The target was RNA 2',3'-cyclic phosphodiesterase from *Alkalicoccobacillus gibsonii*, a member of an enzyme family that acts on the cyclic phosphate ends of RNA. The sequence used may be only one domain of it.

Target sequence: MDDHFFIALPLPEKIKQHLKEQLRKTWHENGFQKWVHEEDYHITLVFLGAVSNEQRLEIVRLLREQISHWKPITLSLHKMGTFGLPKAPRIYWVGVEENSDLMRLQKEIQDIVASCGIQVDSRPYSPHITVARKWNKETNYEAKHVTLFDKPFTISHVDLFQSFLKSEPKYKPIHTLHLGRVDT

The binder was a helical miniprotein.

Starting design: SSSSSSRRRYRRLMRALLRIMERAARRARRRGRRRRFRRFRRKAAELRAQIDVVEDLDPSIMYWILLDYYLDFRDDIDNSDLARDLDDIMRRIR

The two are predicted to dock like this:
Amino acid sequence: MDDHFFIALPLPEKIKQHLKEQLRKTWHENGFQKWVHEEDYHITLVFLGAVSNEQRLEIVRLLREQISHWKPITLSLHKMGTFGLPKAPRIYWVGVEENSDLMRLQKEIQDIVASCGIQVDSRPYSPHITVARKWNKETNYEAKHVTLFDKPFTISHVDLFQSFLKSEPKYKPIHTLHLGRVDT
Amino acid sequence: SSSSSSRRRYRRLMRALLRIMERAARRARRRGRRRRFRRFRRKAAELRAQIDVVEDLDPSIMYWILLDYYLDFRDDIDNSDLARDLDDIMRRIR
């Protein structure tokens, strides 16, 4: 279904390409059932699922207006991890170093979505970039070292993505919302 | 305390999703679709193993696991009643 949406931080192209290269070197696309296409790498802020066009456009209007005061967010990649059973994980991801601005931005966007009449469950936010899904071997998963991009990078916009499940890459940014600009 | 309430809620949602997977498997079997039956049975068994061994996961981790199962299964559904029931779960995990 092409009616699913989410709000996320897109990654710079060089971060996506470096991550793709290092994952291919380490794993050679083995172990996991599905490796995420590098153009689909992102950090989810809020998952929306199926929402009406009216709801979506209202969210975009409020986001565009209300997040413009944010400076761009500077992040660094931080270690590989998994969610799910330790010996057969469901989600394989790379994290980011703790960043209080990211946590506050996520909370603000979540509150904006709630203000549009969309119920959002209160839970701790765990920022991550999913790179593979479902361990697919009879042997147990064991962590491997992946060389990660070793410099901070800056993200200057938030995208609303639409999912196109029969496509690869699957996710298309349909609205781009710029974080605040400091007059340069 | 609110973490304990959230864990019970996500476990309940995982079990609701499991019941929908089992309905999909039974429907596929009744319709003679053996590959779909085996696929849905395998997905259901995998989710059941998660529920059975996951006791004290952080609610945020349970959320991401549940969301991933929903998205994977929703992509595979071709019946409107099952799709509607799945979307009801999604609205509750948002």

Every structure here was predicted, and every gain or loss in binding is a model's judgement of those predicted interfaces; nothing was measured.

In the starting pose, helix 3 of the binder lay across the target's strands. There W64 sat among T44, F83 and H128, D68 formed salt bridges with R90 and R133, and Y70 held H4. Helix 2 bridged R90 and K134 through E46. Helix 1 reached the loop at D121 through R9 and Y10, and the C-terminal R94 lay along L48 and I118. This was the first lead.

## Design 1: position 63

The substitution was Y to W at position 63, in helix 3. Y63 had hydrogen-bonded to the target's R123 and rested on it. Y to W at position 63 on the target: a probable wash, by prediction. W63 kept its contact with R123 and added F47, but lost the hydrogen bond, while binder residues L71 and R94 lost contacts nearby. The larger ring's gain was probably offset by these losses. The current lead stayed as it was.

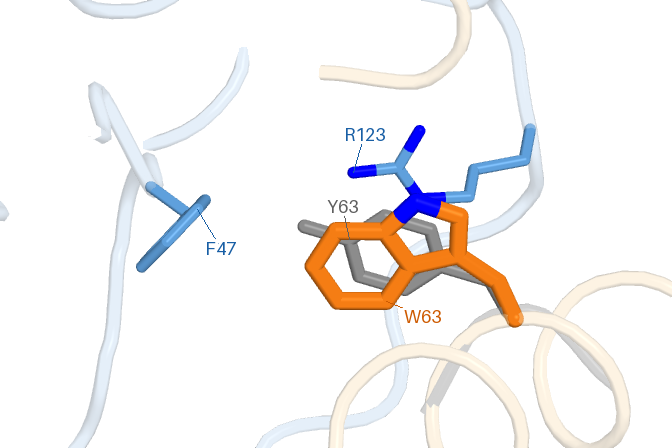
Y to W at position 63, with the old side chain in gray, the new one in orange, and the target's F47 and R123 in blue. Dashes in these pictures mark polar contacts in a single prediction; the text goes by what most predictions agree on, which may be fewer bonds.

## Design 2: position 90

M to F was made at position 90, in helix 4, where M90 had touched the target's F47. The M90F variant's predicted binding to the target underperformed the current lead. F90 met G49 instead of F47. A stiff ring may suit this spot less well than flexible methionine. M90 was kept.

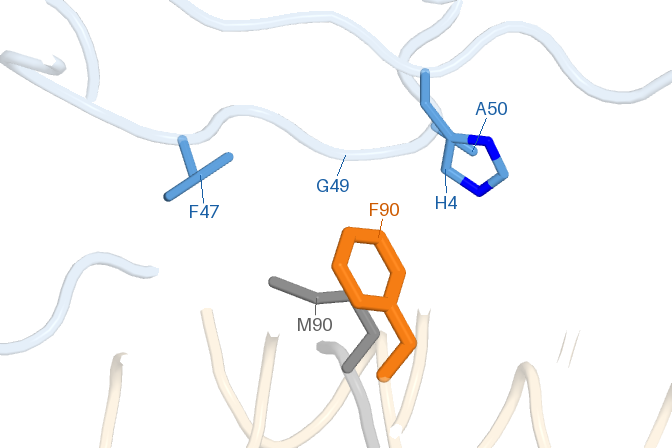
M to F at position 90, near the target's H4, F47, G49 and A50.

## Design 3: positions 64, 69, 74 and 94

Four substitutions came together: W to F at position 64, Y to T at 69, R to Y at 74 and R to L at 94. W64 had lain against T44, F83 and H128 of the target, Y69 against R90, and R74 had only grazed M1 and H4. R94 had hydrogen-bonded to the backbone of L48, lain on L48 and I118, and paired through its own backbone with D121 and R123. Owing to this set, the complex was predicted to weaken greatly. The model could not place the variant reliably, so no new contacts can be read. Shrinking two aromatic side chains may have contributed, but the shares cannot be separated. The lead was unchanged.

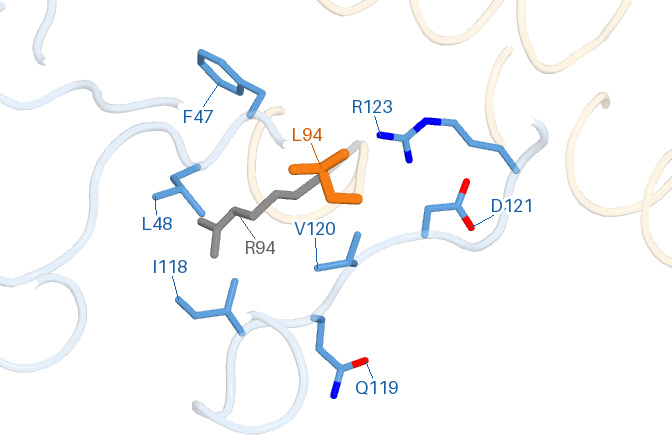
R to L at position 94, laid onto the earlier design's pose, with the target's F47, L48, I118, Q119, V120, D121 and R123.

## Design 4: positions 69, 72, 93 and 94

The substitutions were Y to I at position 69, D to E at 72, I to V at 93 and R to Y at 94. Y69 had rested on the target's R90, D72 had bridged R90, I93 had brushed D121 and R123, and R94 had made the contacts described above. The variant was built from the current lead. Toward the target, it was predicted to be much the weaker binder. E72 bridged both R90 and K134, and I69 still met R90, but the pose moved, Y94 merely grazed A50, and the R9 salt bridge with D121 disappeared. Losing the C-terminal arginine's charge may have mattered, though the set does not isolate it. Nothing was carried forward.

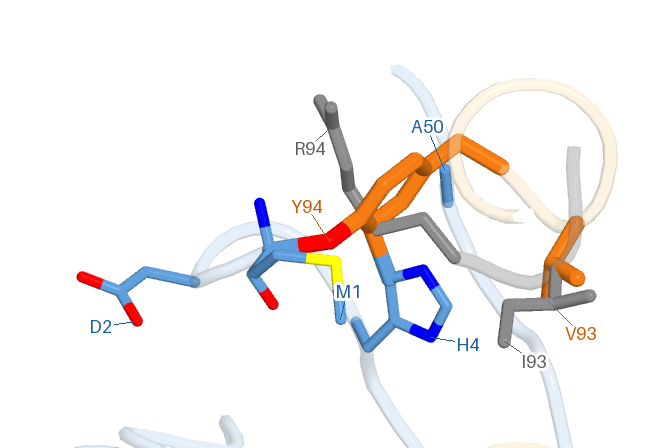
R to Y at position 94 and I to V at 93, with the old binder laid onto the new pose, near the target's M1, D2, H4 and A50.

## Design 5: position 10

In helix 1, Y became L at position 10; Y10 had hydrogen-bonded to the target's D121. What this substitution produced, where the target is concerned, was weaker predicted binding. L10 found no lasting partner, the pose shifted, and the salt bridge from the binder's R9 to D121 was lost. Leucine cannot hydrogen-bond through its side chain, a likely part of the cost. Y10 stayed.

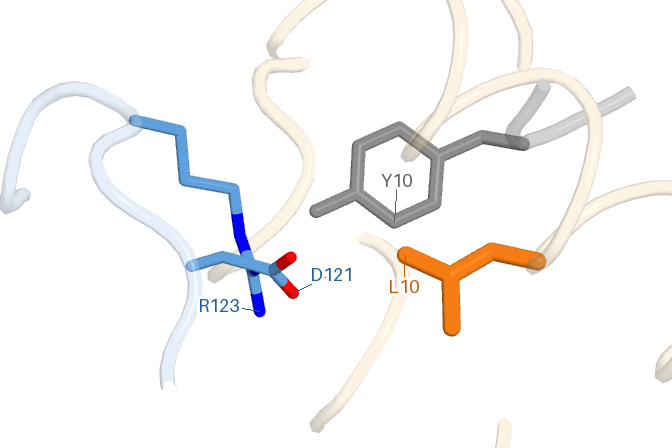
Y to L at position 10, near the target's D121 and R123.

## Design 6: position 94

Here R to Q at position 94 stood alone. R94 had held the backbone of L48 and lain on L48 and I118 of the target, with backbone pairing to D121 and R123. R to Q at position 94 on the target: a probable impairment, by prediction. Q94 hydrogen-bonded to the backbone of F47, rested on Q119 and kept backbone pairing with the loop, but left L48 and I118. Glutamine is shorter and uncharged, which probably limited its reach. The lead kept R94.

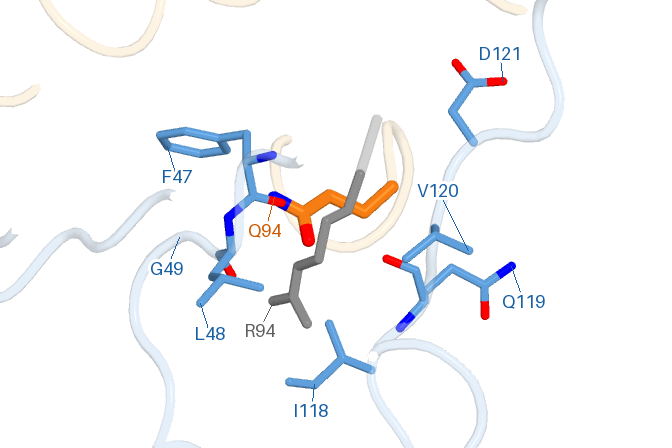
R to Q at position 94, with the target's F47, L48, G49, I118, Q119, V120 and D121.

## Design 7: position 50

Q to F was made at position 50, in helix 2, where Q50 had rested on the target's L85. The Q50F variant's predicted binding to the target outperformed the current lead. F50 covered both G84 and L85, although R94's backbone hydrogen bond to R123 was lost. A greasy ring is probably a better match for leucine than a polar amide. F50 was carried forward in the new lead.

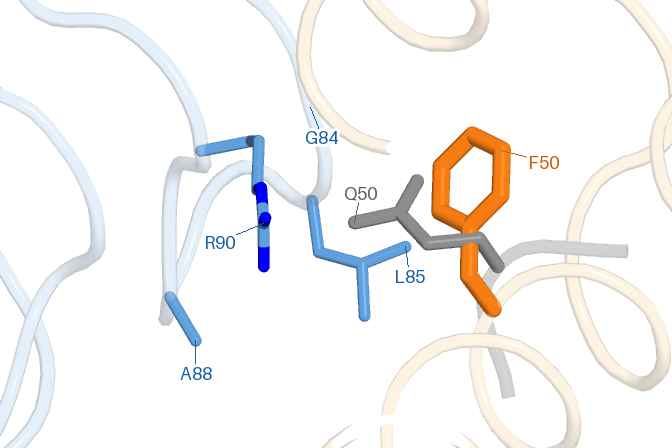
Q to F at position 50, near the target's G84, L85, A88 and R90.

## Design 8: position 92

The substitution was R to E at position 92, in helix 4; R92 had no lasting contact with the target. Owing to R92E, the complex was predicted to stay about as before. E92 only grazed D121. The side chain probably sat too far out for its charge to count for much. The lead kept R92.

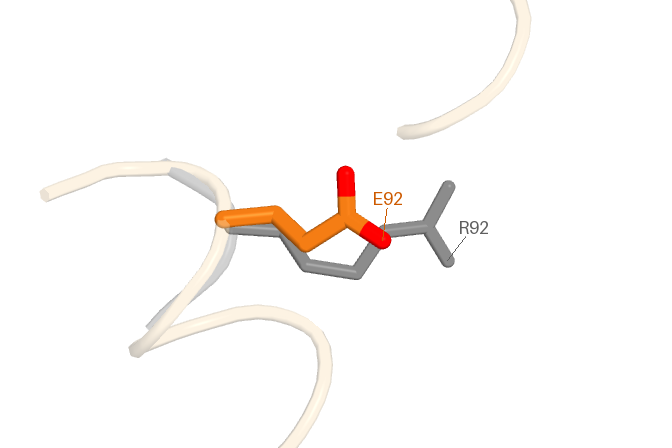
R to E at position 92, where no target residue is close enough to be drawn.

## Design 9: positions 9, 46, 68 and 94

R to T at position 9, E to D at 46, D to K at 68 and R to K at 94 were combined. R9 had bridged the target's D121, E46 had bridged R90 and K134, and D68 had bridged R90 and R133 while lying on I91. R94 had lain on F47, L48 and I118. The variant was built from the current lead. Toward the target, it was predicted to be far the weaker binder. No dependable pose emerged, so new contacts stay unknown. K68 would bring positive charge toward target arginines, a plausible but unisolated fault. The lead was unchanged.

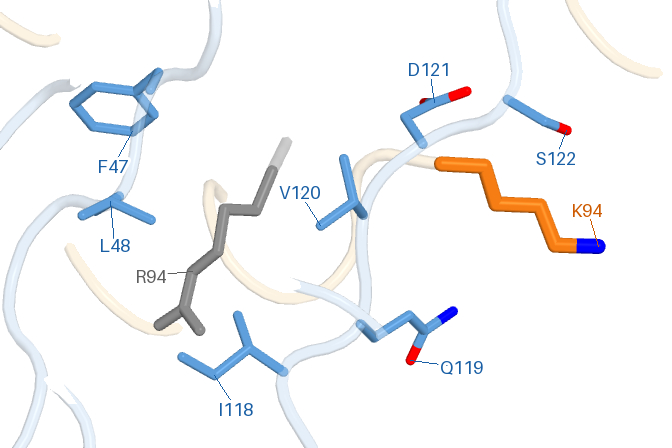
R to K at position 94, laid onto the earlier design's pose, with the target's F47, L48, I118, Q119, V120, D121 and S122.

## Design 10: position 94

R to Q at position 94 was tried again, now beside F50. R94 had touched F47, L48 and I118 of the target and paired with D121 through its backbone. What R94Q produced, where the target is concerned, was much weaker predicted binding. Q94 held the backbone of F47 and kept the pairing with D121, but lost its contact with L48 and I118. The shorter, neutral side chain again probably fell short. R94 stayed in the lead.

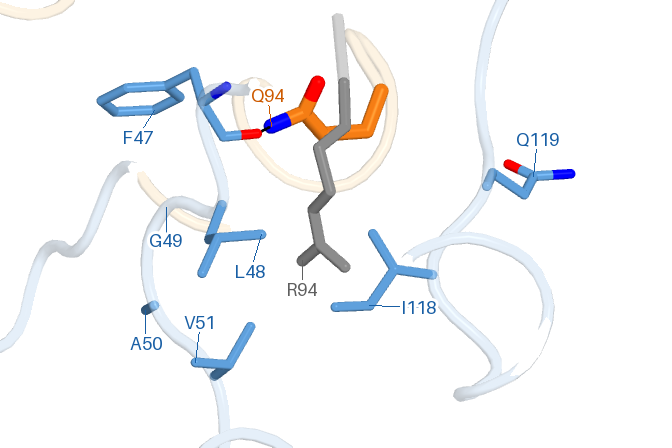
R to Q at position 94, with the target's F47, L48, G49, A50, V51, I118 and Q119.

## Design 11: positions 46, 68, 69 and 94

The set was E to D at position 46, D to A at 68, Y to T at 69 and R to L at 94. E46 had bridged the target's R90 and K134, D68 had bridged R90 and R133, Y69 had covered R90, and R94 had lain on F47, L48 and I118. This set on the target: a probable and severe impairment, by prediction. D46 kept only K134, A68 only I91, and T69 grazed R90, while L94 moved to Q119 and the pose shifted. Lost negative charge facing the target's arginines probably hurt, though no single substitution can be blamed. None was kept.

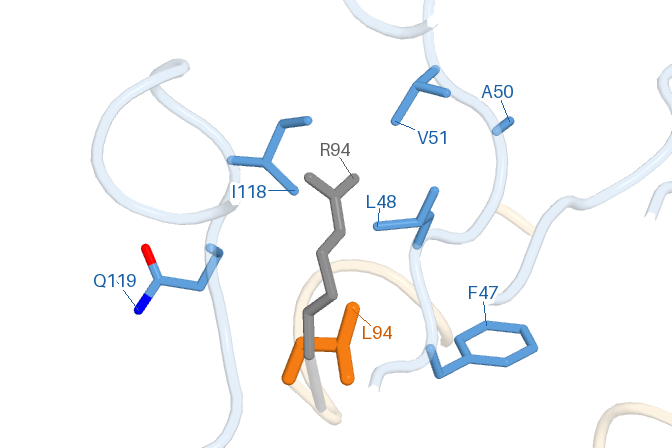
R to L at position 94, near the target's F47, L48, A50, V51, I118 and Q119.

## Design 12: position 75

D to E was made at position 75, in helix 3, where D75 had rested on the target's L165 and bridged K170. The D75E variant's predicted binding to the target outperformed the current lead. E75 kept both partners, and R94's backbone regained its hydrogen bond to R123, while D72 lost its salt bridge with R90. The longer acid may reach K170 more easily, but the contacts do not clearly explain the gain. E75 joined F50 in the new lead.

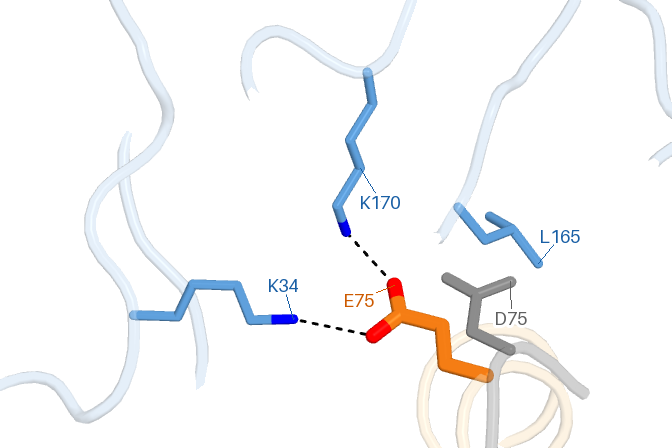
D to E at position 75, near the target's K34, L165 and K170.

## Design 13: position 64

W to F at position 64 was made alone. W64 had lain against the target's T44, F83 and H128. Owing to W64F, the complex was predicted to weaken. F64 still met F83 and H128 but no longer T44, probably because its ring is smaller. W64 stayed.

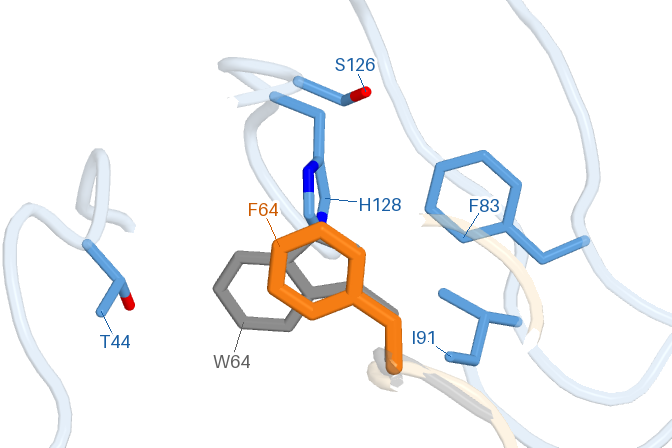
W to F at position 64, with the target's T44, F83, I91, S126 and H128.

## Design 14: positions 10, 63, 64 and 91

Y to L at position 10, Y to H at 63, W to D at 64 and R to E at 91 came together. Y10 had hydrogen-bonded to the target's D121 and R123, Y63 had held R123, W64 had filled the space by T44, F83 and H128, and R91 had grazed Q119. The variant was built from the current lead. Toward the target, it was predicted to be far the weaker binder. The pose was too uncertain to show new contacts. A small acid in place of tryptophan probably suits F83 poorly, but the loss belongs to the set. The lead was unchanged.

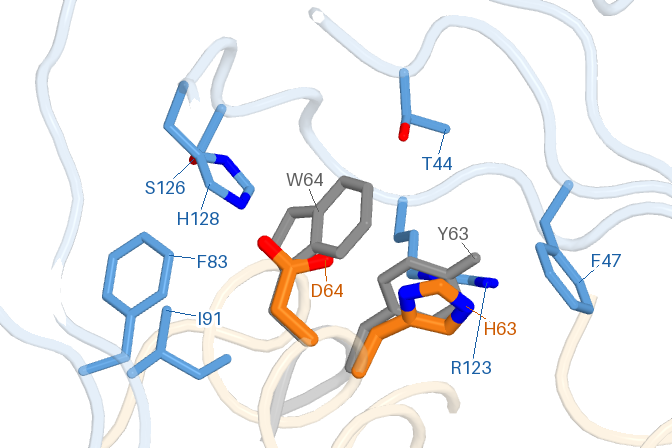
W to D at position 64 and Y to H at 63, with the target's T44, F47, F83, I91, R123, S126 and H128.

## Design 15: positions 6, 45, 61 and 63

The substitutions were S to R at position 6, A to S at 45, I to N at 61 and Y to F at 63. S6 and A45 had no lasting target contact, I61 had rested on the target's F83, and Y63 had held R123. What this set produced, where the target is concerned, was tighter predicted binding. R6 bridged D121, hydrogen-bonded to the backbone of S122 and lay on R123. N61 kept F83 and hydrogen-bonded to the backbone of G84, F63 still covered R123, and S45 touched nothing. The new opposite-charge pair at D121 is a likely contributor, though the gain belongs to the set. All four substitutions were carried forward with F50 and E75.

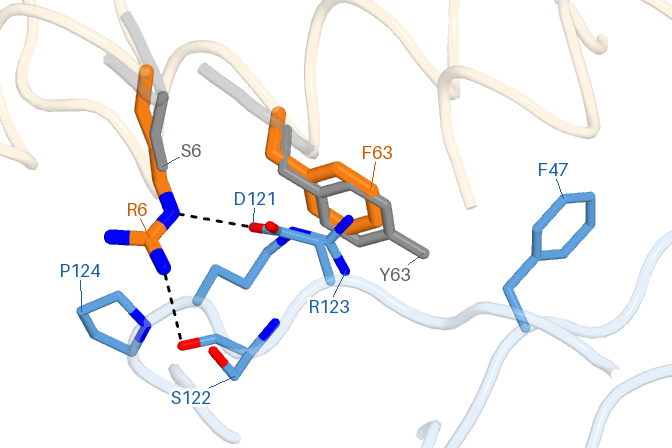
S to R at position 6 and Y to F at 63, near the target's F47, D121, S122, R123 and P124.

## Design 16: position 64

W to F at position 64 was repeated in the new background, where W64 again lay against the target's T44, F83 and H128. W64F on the target: a probable and large impairment, by prediction. The binder settled in a different pose, with F64 against Y171. The smaller ring probably anchored the original site less well. W64 was retained.

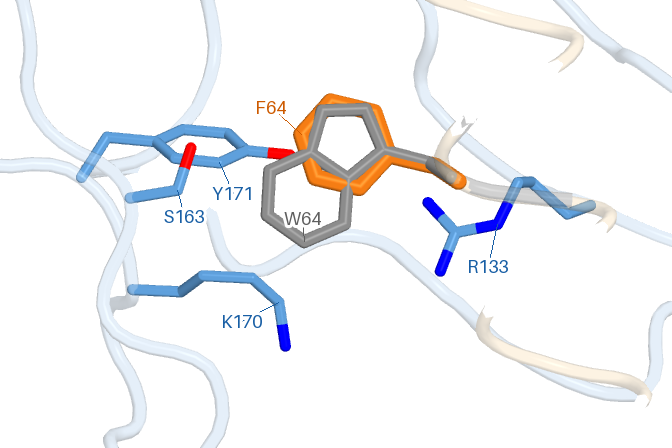
W to F at position 64, with the old binder laid onto the new pose, near the target's R133, S163, K170 and Y171.

## Design 17: positions 65, 68, 69 and 70

I to G at position 65, D to Q at 68, Y to F at 69 and Y to W at 70 were combined along helix 3. I65 had covered F83, G84, R90 and I91 of the target, D68 had bridged R90 and R133, Y69 had rested on R90, and Y70 had hydrogen-bonded to H4. The variant's predicted binding to the target underperformed the current lead by a wide margin. G65 touched nothing lasting, Q68 kept a hydrogen bond to R90 without the salt bridges, F69 still met R90, and W70 lay on M1 and H4. Lost greasy surface and lost charge are both plausible causes, not separable here. The lead stood.

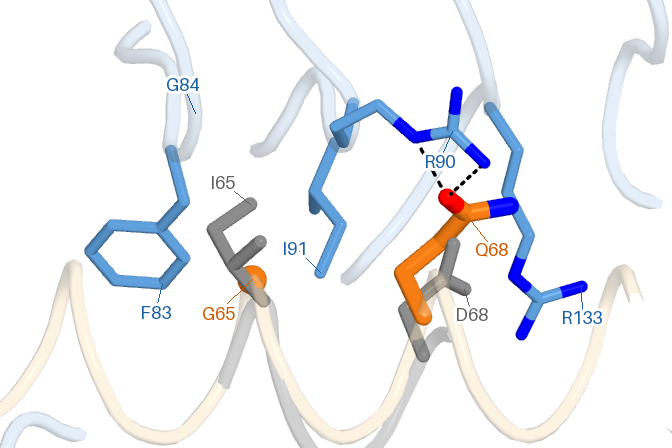
D to Q at position 68 and I to G at 65, with the target's F83, G84, R90, I91 and R133.

## Design 18: positions 64, 68, 90 and 94

The set was W to N at position 64, D to A at 68, M to A at 90 and R to L at 94. W64 had filled the space by the target's T44, F83 and H128, D68 had bridged R90 and R133, M90 had touched F47, G49 and A50, and R94 had held the backbone of L48 and Q119. Owing to this set, the complex was predicted to weaken greatly. N64 met only F83, A68 only I91, and A90 nothing, while L94 kept F47, L48 and the backbone pairing with D121. Smaller side chains probably left the surface poorly covered, but the blame is shared. None was adopted.

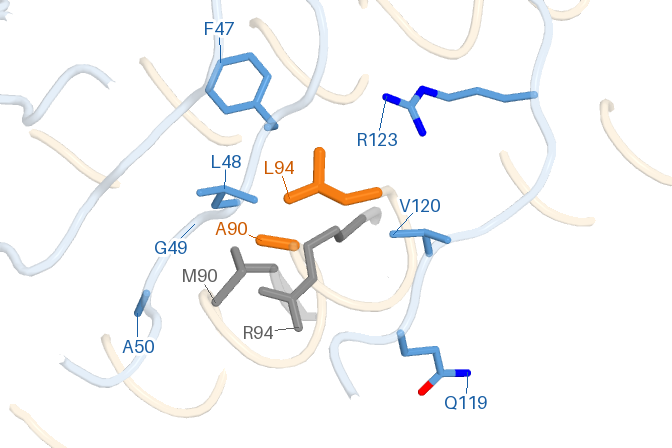
R to L at position 94 and M to A at 90, near the target's F47, L48, G49, A50, Q119, V120 and R123.

## The best design

The overall best was Design 15, carrying R6, S45, F50, N61, F63 and E75. It was predicted to bind far better than the starting design.

Final design: SSSSSRRRRYRRLMRALLRIMERAARRARRRGRRRRFRRFRRKASELRAFIDVVEDLDPSNMFWILLDYYLDFREDIDNSDLARDLDDIMRRIR

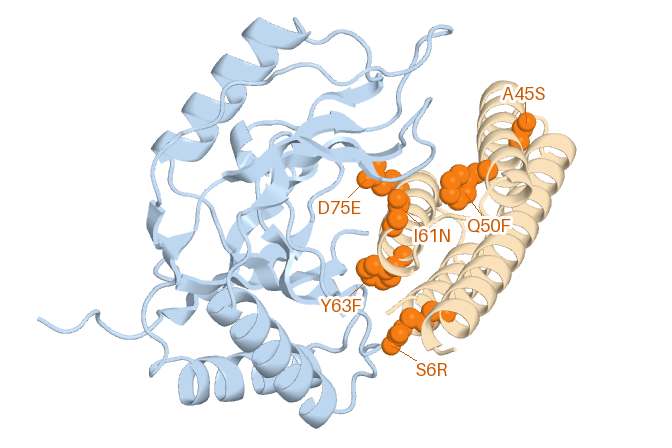
The whole final complex, with the target in pale blue, the binder in pale orange, and the side chains that differ from the start as orange spheres.

## What this target wants from a binder

The predictions favor a large aromatic at position 64, over the target's T44, F83 and H128. Tryptophan was best there: phenylalanine alone lost in two backgrounds, and asparagine and aspartate appeared only in losing sets. They also favor arginine at position 94, along L48 and I118. Glutamine alone lost twice, and lysine, leucine and tyrosine fared no better in mixed sets.

The target's R90, R133 and K134 call for acids, supplied by E46 and D68. Replacements there always came in losing sets, so their separate costs are unknown. Glutamate was favored over aspartate at position 75, beside K170.

Near D121, tyrosine was favored over leucine at position 10, and arginine at position 6 is promising, though tested only within a set. Phenylalanine at position 50 suits G84 and L85, and methionine at position 90 was favored over phenylalanine near F47. Position 63, against R123, tolerated tryptophan, and phenylalanine there belonged to a winning set. Position 92 tolerated a charge reversal.

The things to avoid are shrinking W64, shortening or neutralizing R94, and, more tentatively, removing the acids that face the target's basic patch.